The target is carbonyl reductase (NADPH) from Hydroidolina.

Target sequence: MSPRVFVVTGSNKGIGKSIVKLLLQDKEEKIVYLTSRNIELGLKAVEELAALDLHAEYHQLDITDQNSINSLRDHLLSKHNGLDVLVNNAAIAYKEASNAPFSEQAEVTINANFFGTIQVCDTLFPILKPNARVVHVSSMVSEYAFNKLSDDRKQQFKNSNLTINGLKELLLLFVEHAKSDTLVENGWPKTAYGMSKIGVSILTQLQQREFDKNPELNIIVNSCCPGLVNTDMTGGKYDNMLTPDEGADTPTFLALLPVGDNSMPKGCFYKLRKPVPYPPSS

Starting binder: MTKQEIIDDAIAKLESIKSEFAKKMEELDDDKNPKIVRVGAGAIDQYQTKIEIISDAIEELRK

Predicted starting complex, target first:
Amino acid sequence: MSPRVFVVTGSNKGIGKSIVKLLLQDKEEKIVYLTSRNIELGLKAVEELAALDLHAEYHQLDITDQNSINSLRDHLLSKHNGLDVLVNNAAIAYKEASNAPFSEQAEVTINANFFGTIQVCDTLFPILKPNARVVHVSSMVSEYAFNKLSDDRKQQFKNSNLTINGLKELLLLFVEHAKSDTLVENGWPKTAYGMSKIGVSILTQLQQREFDKNPELNIIVNSCCPGLVNTDMTGGKYDNMLTPDEGADTPTFLALLPVGDNSMPKGCFYKLRKPVPYPPSS
Amino acid sequence: MTKQEIIDDAIAKLESIKSEFAKKMEELDDDKNPKIVRVGAGAIDQYQTKIEIISDAIEELRK
């Protein structure tokens, strides 16, 4: 049996690097690709893991660059005949100190976090092997921002007939209304990151629906947030800053879901290893 | 203190807390982009969630 092949996007640092670390520490033999847009930062991260006797493969990946994604696809086909696990962790946020207009923030953030994720998926989904696992690292902001949508917008995202193209149109409409400075009157929250993660969280359900058309392939798509310790629920004791390893726990759990029957919910949003309703019920 | 002075003081404290979270998120990033952080969704999520909640609280206080 050839070892399963894993790709983690945006994994040269932070939670992405911890996901790679946890995957390599798991007892089953794996080939784990640490990927980054900046090659030197990625190779440094590989070297740091190697100092811990954890040996990741490296490949360059910029999720906003189709040629970069094509290069990774071709490499995975050539070396491994495909891909077993895809973890989409690459993301951006604008700095609070940035004076960039919100129209720019919306366009750049939606393009990177939402459309960039779709671009990776559209290129790599065709080479997924049977029993593949796909994990989108989303955000608690996707719940928080969803609750701030107008009722009409909530219904659009909840619509059981929503397609991936329909979802793309909604996110492009958000960008359009950001450019015309008409977000509030059109029912959108003023958060580019939050809207991008609403997109990623809803995308998960729609992609699972598409995979379910070929149920024999047993491909599972889930999203998650890394887990946020709720101070109110824990008695308010700590700042609740997760370590990168703690934040990597749920994404890694989802990446390692065993091949078997359908006992685990799929197409779901996960927190702390548990599925939760998404969209949230306010 | 007047009502407005109390509100202004609360806003100043919330802005300070928000700035601390923003700074911590930026410190995770060695890419040195002047406008954006590229620390991956997980790390961004921890800080960005707090930043957005605090921003909404400030906005409510300004109404």

Every structure here, and every gain, loss or tie in binding, is computed rather than measured.

In the first step, the interface after the binder mutations A43D and T49Y is predicted to be far more stable. Both sit on the binder's second helix. A43 only grazes the target's I15, whereas D43 rests against G14 and I15 and hydrogen-bonds to the I15 backbone. T49 meets just the target's V141, while the larger Y49 also covers M140 and Y144, a hydrophobic patch suited to a ring. Either could be responsible, and both carry forward in the best design so far.

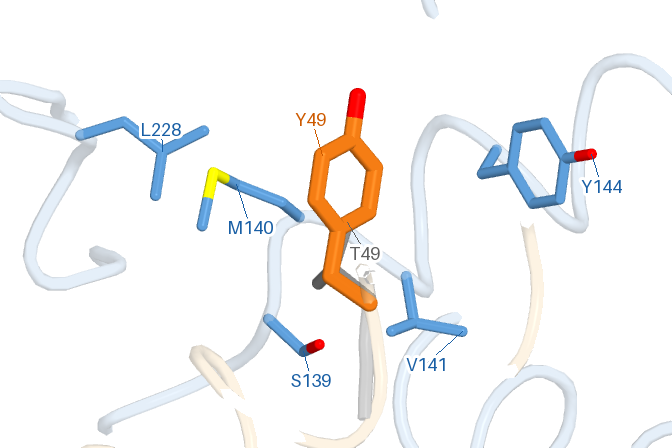
T49Y, with the old side chain in gray, the new one in orange and target residues, including M140, V141 and Y144, in blue. Each close-up shows one of several predicted models, with close polar atoms joined by dashes; the description keeps to bonds found in a majority of the models.

Following I36Y and G42F, the modelled complex shows impaired binding, so neither is kept. On the binder's strand, Y36 retains the target's I92 and Y94 and adds V108. On the second helix, F42 turns glycine's faint contacts into packing against target residues including I15, V137, C225 and P226. The added contact brings no benefit, perhaps because there is too little room for a ring.

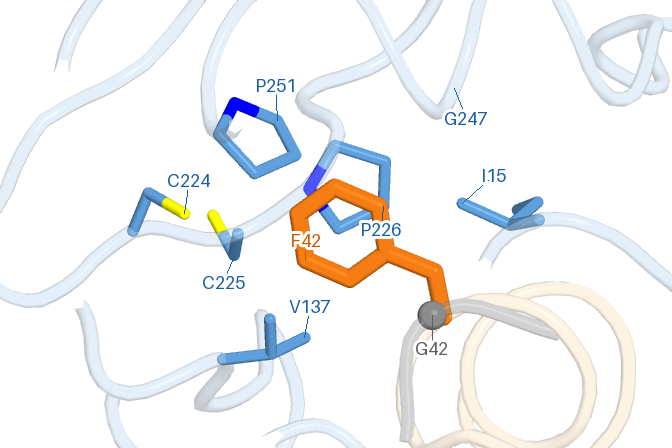
G42F among target residues I15, V137, C225 and P226.

Given D45E and D56N, the binder is expected to bind less readily, and the pair is dropped. Both are on the second helix. E45 keeps aspartate's hydrogen bonds to the target's S139 and M140 backbone. N56 still bonds to the target's Y144, but trades a salt bridge with K148 for a hydrogen bond. The cost could come from that lost charge or from fitting a longer side chain at 45.

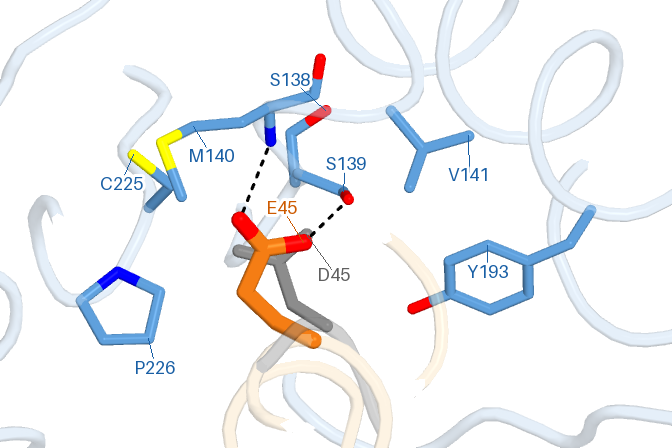
D45E beside target residues S139, M140 and P226.

If A41S and I51L go ahead, the best design so far is about matched in predicted binding, so it stays as it is. At the start of the second helix, S41 keeps alanine's contacts and adds hydrogen bonds to the target's K197 and the backbone of N89 and V137. These may only repay the cost of taking a hydroxyl out of water. Farther along, L51 leans on the target's E96 as I51 does.

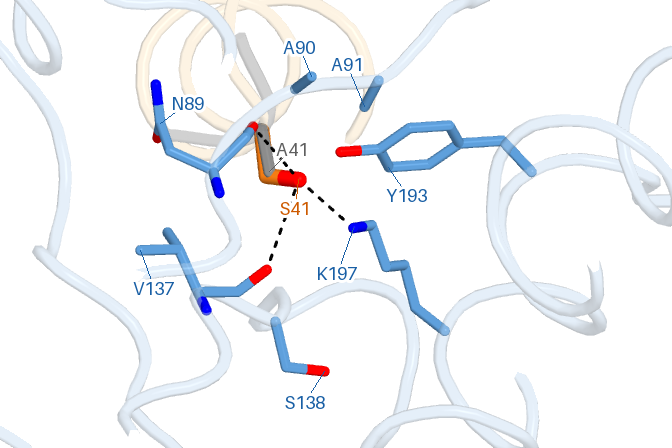
A41S with target residues N89, V137, Y193 and K197.

The modelled interface after D30E and I36V is about as stable as before, and neither mutation is adopted. In the binder's loop, E30 preserves the salt bridge to the target's K13 and the contact with L41. On the strand, V36 touches the target's A93 and Y94 in place of I92 and Y94. Each swap conserves the side chain's chemistry, which may explain the tie.

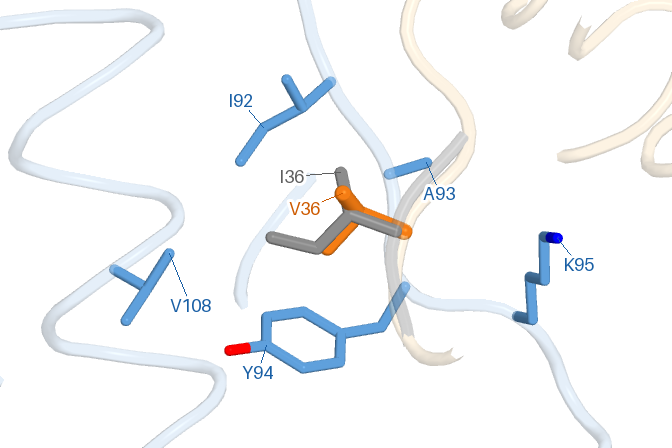
I36V alongside target residues I92, A93 and Y94.

Following L28F and D43N, computed binding is weaker, and the best design so far stands. On the first helix, F28 keeps a backbone hydrogen bond to the target's K13 and adds contact with G14. N43, although close to aspartate in size, loses its hold on the target's G14 and I15. I15 begins a target helix, where exposed backbone NH groups typically welcome a negative charge, so removing the acid is a plausible cause.

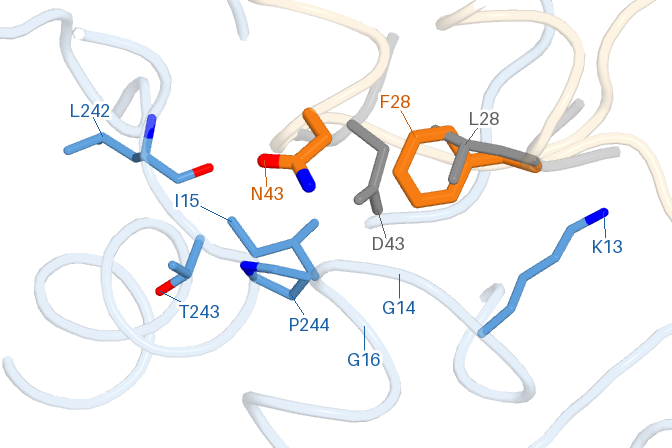
D43N and L28F with target residues K13, G14, I15 and G16.

With K24N and A41T, the binder is predicted to bind about as before, and the pair is left behind. Position 24, on the first helix, has no lasting target contact in either form. T41 makes the same extra hydrogen bonds as serine and also presses against the target's S138 and K197. Possibly offsetting this, the binder's D45 and E52 lose packing with the target's M140 and Y144, respectively.

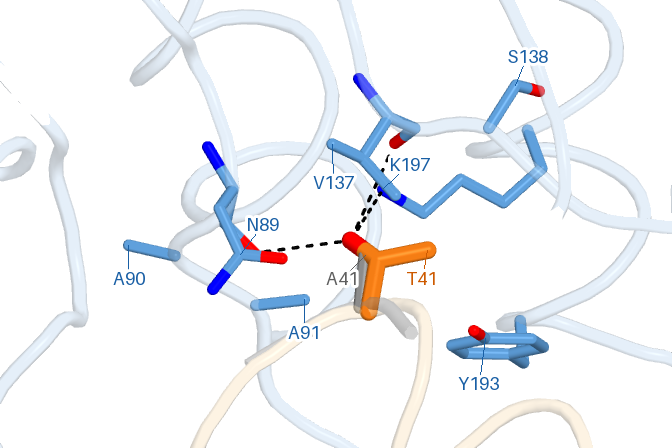
A41T near target residues N89, V137, S138 and K197.

If F21Y and A41D go ahead, the best design so far remains the better predicted binder. On the first helix, F21 has no steady partner and Y21 just brushes the target's M241. D41 keeps alanine's backbone bonds and gains a salt bridge with the target's K197 and a side-chain hydrogen bond to Y193. That looks attractive, but tucking a charge beside the target's A91 and V137 may cost more than the bonds return.

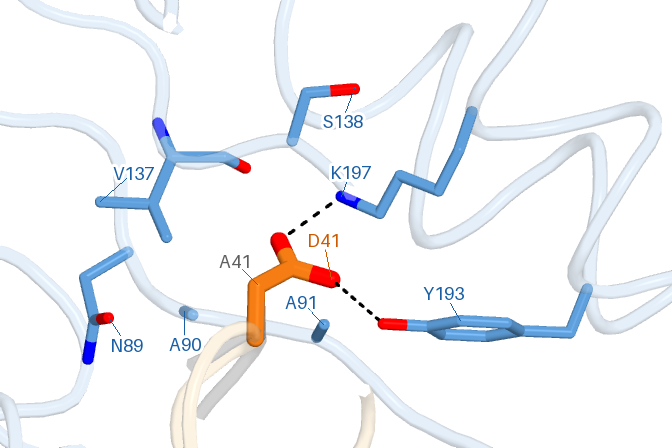
A41D with target residues A91, V137, Y193 and K197.

The interface after I44F and Y47F is predicted to be far less stable, and both second-helix mutations are discarded. I44 nestles against the target's A91, I92, A93 and Y193, while F44 retains only A93 and Y193. F47 still meets the target's M241, as tyrosine does. The contacts point toward position 44, where a rigid, flat ring may fit poorly, though the missing hydroxyl at 47 could matter too.

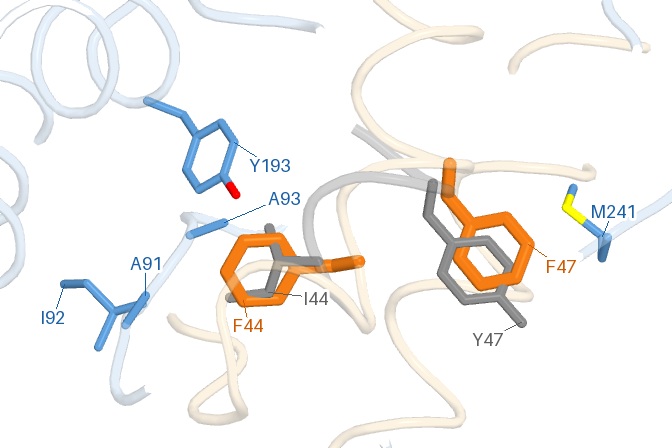
I44F and Y47F with target residues A91, I92, A93, Y193 and M241.

Following G40L and D45H, the modelled complex shows greatly impaired binding, so neither survives. At the end of the binder's strand, G40 lies lightly against the target's N89 to A91, whereas L40 meets G10, K13 and G14 instead. H45 stays beside the target's S139 and M140 but loses aspartate's hydrogen bonds to them. The binder's I44 also loses the target's A91, and first-helix contacts rearrange, suggesting that the added bulk shifts the fit.

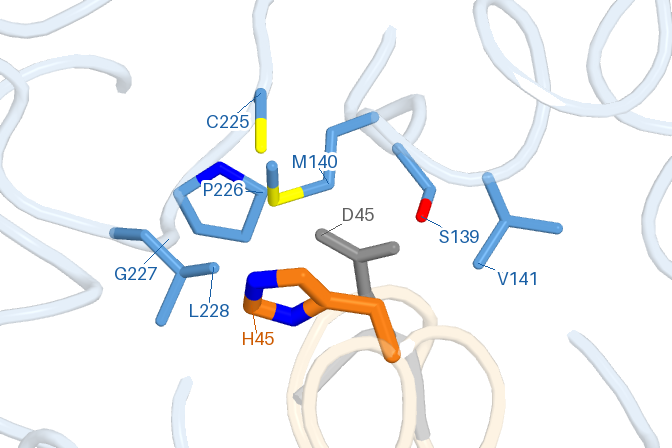
D45H beside target residues S139, M140, P226 and G227.

Carrying D30M and I44M, the binder is expected to bind less readily, and the pair is set aside. M30 still touches the target's L41 but cannot form the salt bridge with K13. M44 reaches the same target residues as isoleucine, although the binder's nearby A41 loses its backbone hydrogen bond to the target's Y193. Either lost interaction could contribute.

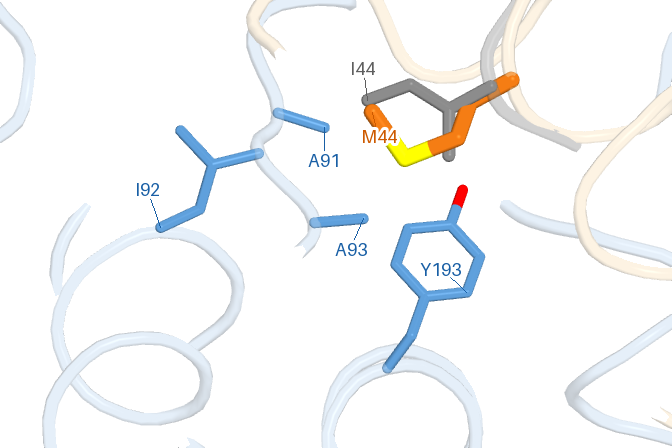
I44M among target residues A91, I92, A93 and Y193.

If I36V and D43A go ahead, the best design so far keeps the lead in computed binding. V36 holds on to the target's I92 and Y94 and adds A93. Returning to A43 gives up the hydrogen bond to the target's I15 backbone and leaves only a glancing contact. Since I36V was part of an earlier tie, losing aspartate is the likelier cause, in line with the D43N step.

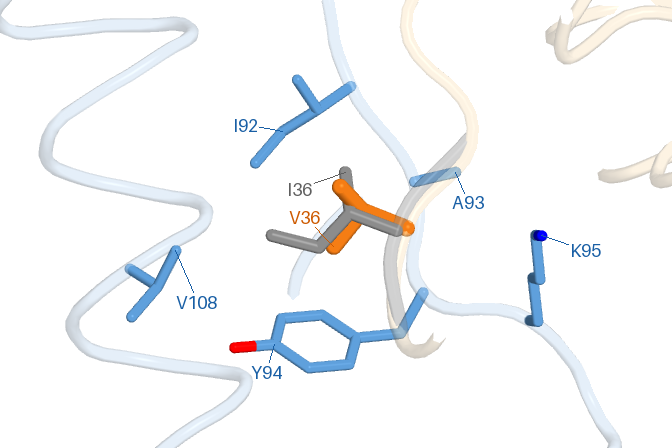
I36V with target residues I92, A93, Y94 and V108.

The predicted interface after K35Y and D45E is less stable, and neither is retained. In the binder's loop, Y35 keeps lysine's contact with the target's Y94 and its backbone bond to K95, and gains S98, but loses the salt bridge with E104. E45 again reproduces aspartate's contacts. Both steps containing D45E have fallen behind, which casts suspicion on the longer acid without isolating it.

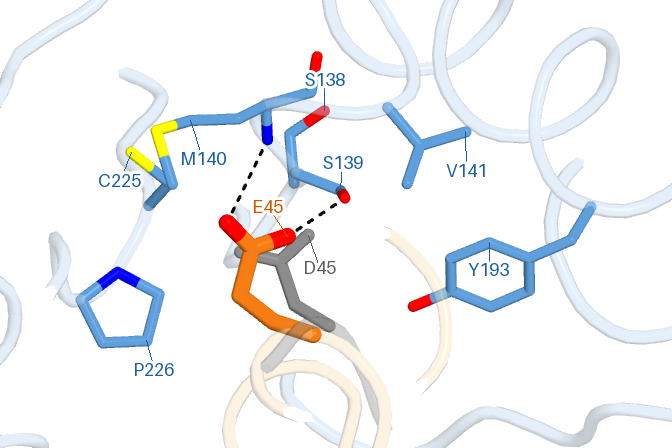
D45E near target residues S139, M140, V141 and P226.

Following D29W and I36L, the modelled complex binds less well, leaving the best design so far in place. In the loop, D29 only skims the target's K13 and K95, and W29 skims K13 alone. L36 keeps isoleucine's target partners, I92 and Y94. The clearest loss is next door, where the binder's D30 gives up its salt bridge to K13, perhaps because tryptophan disturbs the loop.

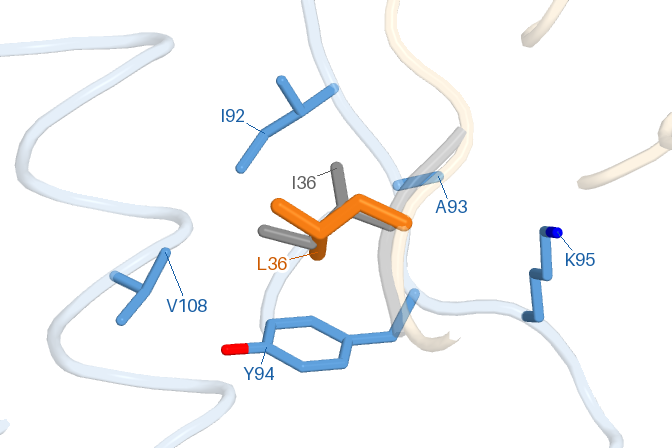
I36L alongside target residues I92 and Y94.

Given M25R and K50M, the binder is predicted to engage the target less readily, so both are dropped. On the first helix, R25 replaces faint contacts with a hydrogen bond to the target's Y94 backbone. On the second, M50 hardly reaches the target's M241, which K50 lies against, and the binder's I51 loses the target's E96. The lost packing may outweigh the new bonding.

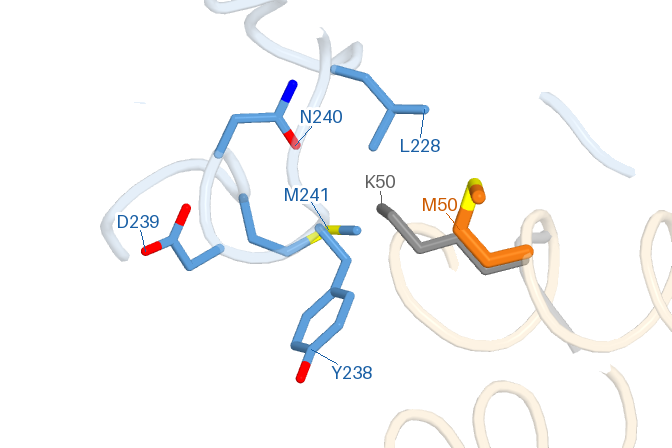
K50M with target residues L228, Y238 and M241.

If K35N and V39A go ahead, the best design so far is outperformed in predicted binding, and both carry forward. N35 gives up the salt bridge with the target's E104, keeps the Y94 and K95 contacts, and hydrogen-bonds to S98, which Y35 merely touched. On the strand, V39's slight contacts give way to a backbone hydrogen bond between A39 and the target's A91. The binder's A41 also gains a bond to the target's N89. A better-seated strand may be the reason, but the credit cannot be divided.

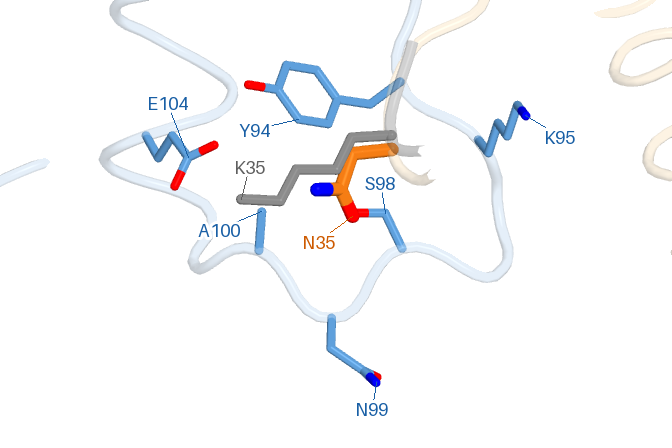
K35N beside target residues Y94, K95, S98 and E104.

The interface after D30E and A39V is predicted to be less stable than in that new best design, so neither is kept. E30 retains the target's N12 and L41 but this time loses K13, salt bridge included. V39 keeps the backbone bond to the target's A91 and adds contact with K13, so that bond does not require alanine. The lost salt bridge may explain the decline, though D30E was tolerated earlier and either mutation could be responsible.

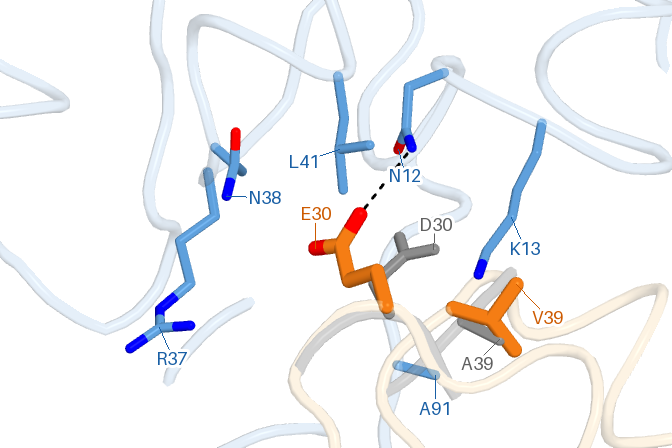
D30E and A39V with target residues N12, K13, L41 and A91.

The best design overall carries K35N, V39A, D43 in place of A43, and T49Y. It is predicted to bind far better than the start, with a confidently modelled interface.

Final binder: MTKQEIIDDAIAKLESIKSEFAKKMEELDDDKNPNIVRAGAGDIDQYQYKIEIISDAIEELRK

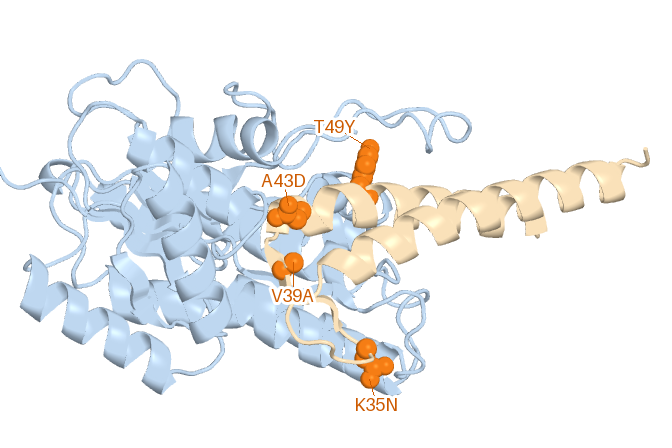
The final complex, with the target in pale blue, the binder in pale orange and the side chains that differ from the start as orange spheres.

For this target, the predictions favor a binder whose loop and strand pair backbone to backbone with the target's K95, A93 and A91, through binder positions 35, 37 and 39. Asparagine at 35 and alanine at 39 do well together, with isoleucine or valine at 36. An acid at binder position 30 appears useful as long as it reaches the target's K13.

On the binder's second helix, they favor a small, uncharged residue at 41, aspartate at 43 for the target's I15 backbone, and isoleucine at 44 against the target's A91 to A93 and Y193. Farther along, the preferred set is aspartate at 45 for the target's S139 and M140, tyrosine at 49 over its M140, V141 and Y144, and aspartate at 56 for its K148.

The predictions lean against removing the acids at binder positions 30, 43, 45 and 56, lengthening the one at 45, adding one at 41, or placing bulky side chains at 40 and 42 or a ring at 44. Because the mutations all come in pairs, these preferences remain inferences, and extra contacts alone are a poor guide to better predicted binding.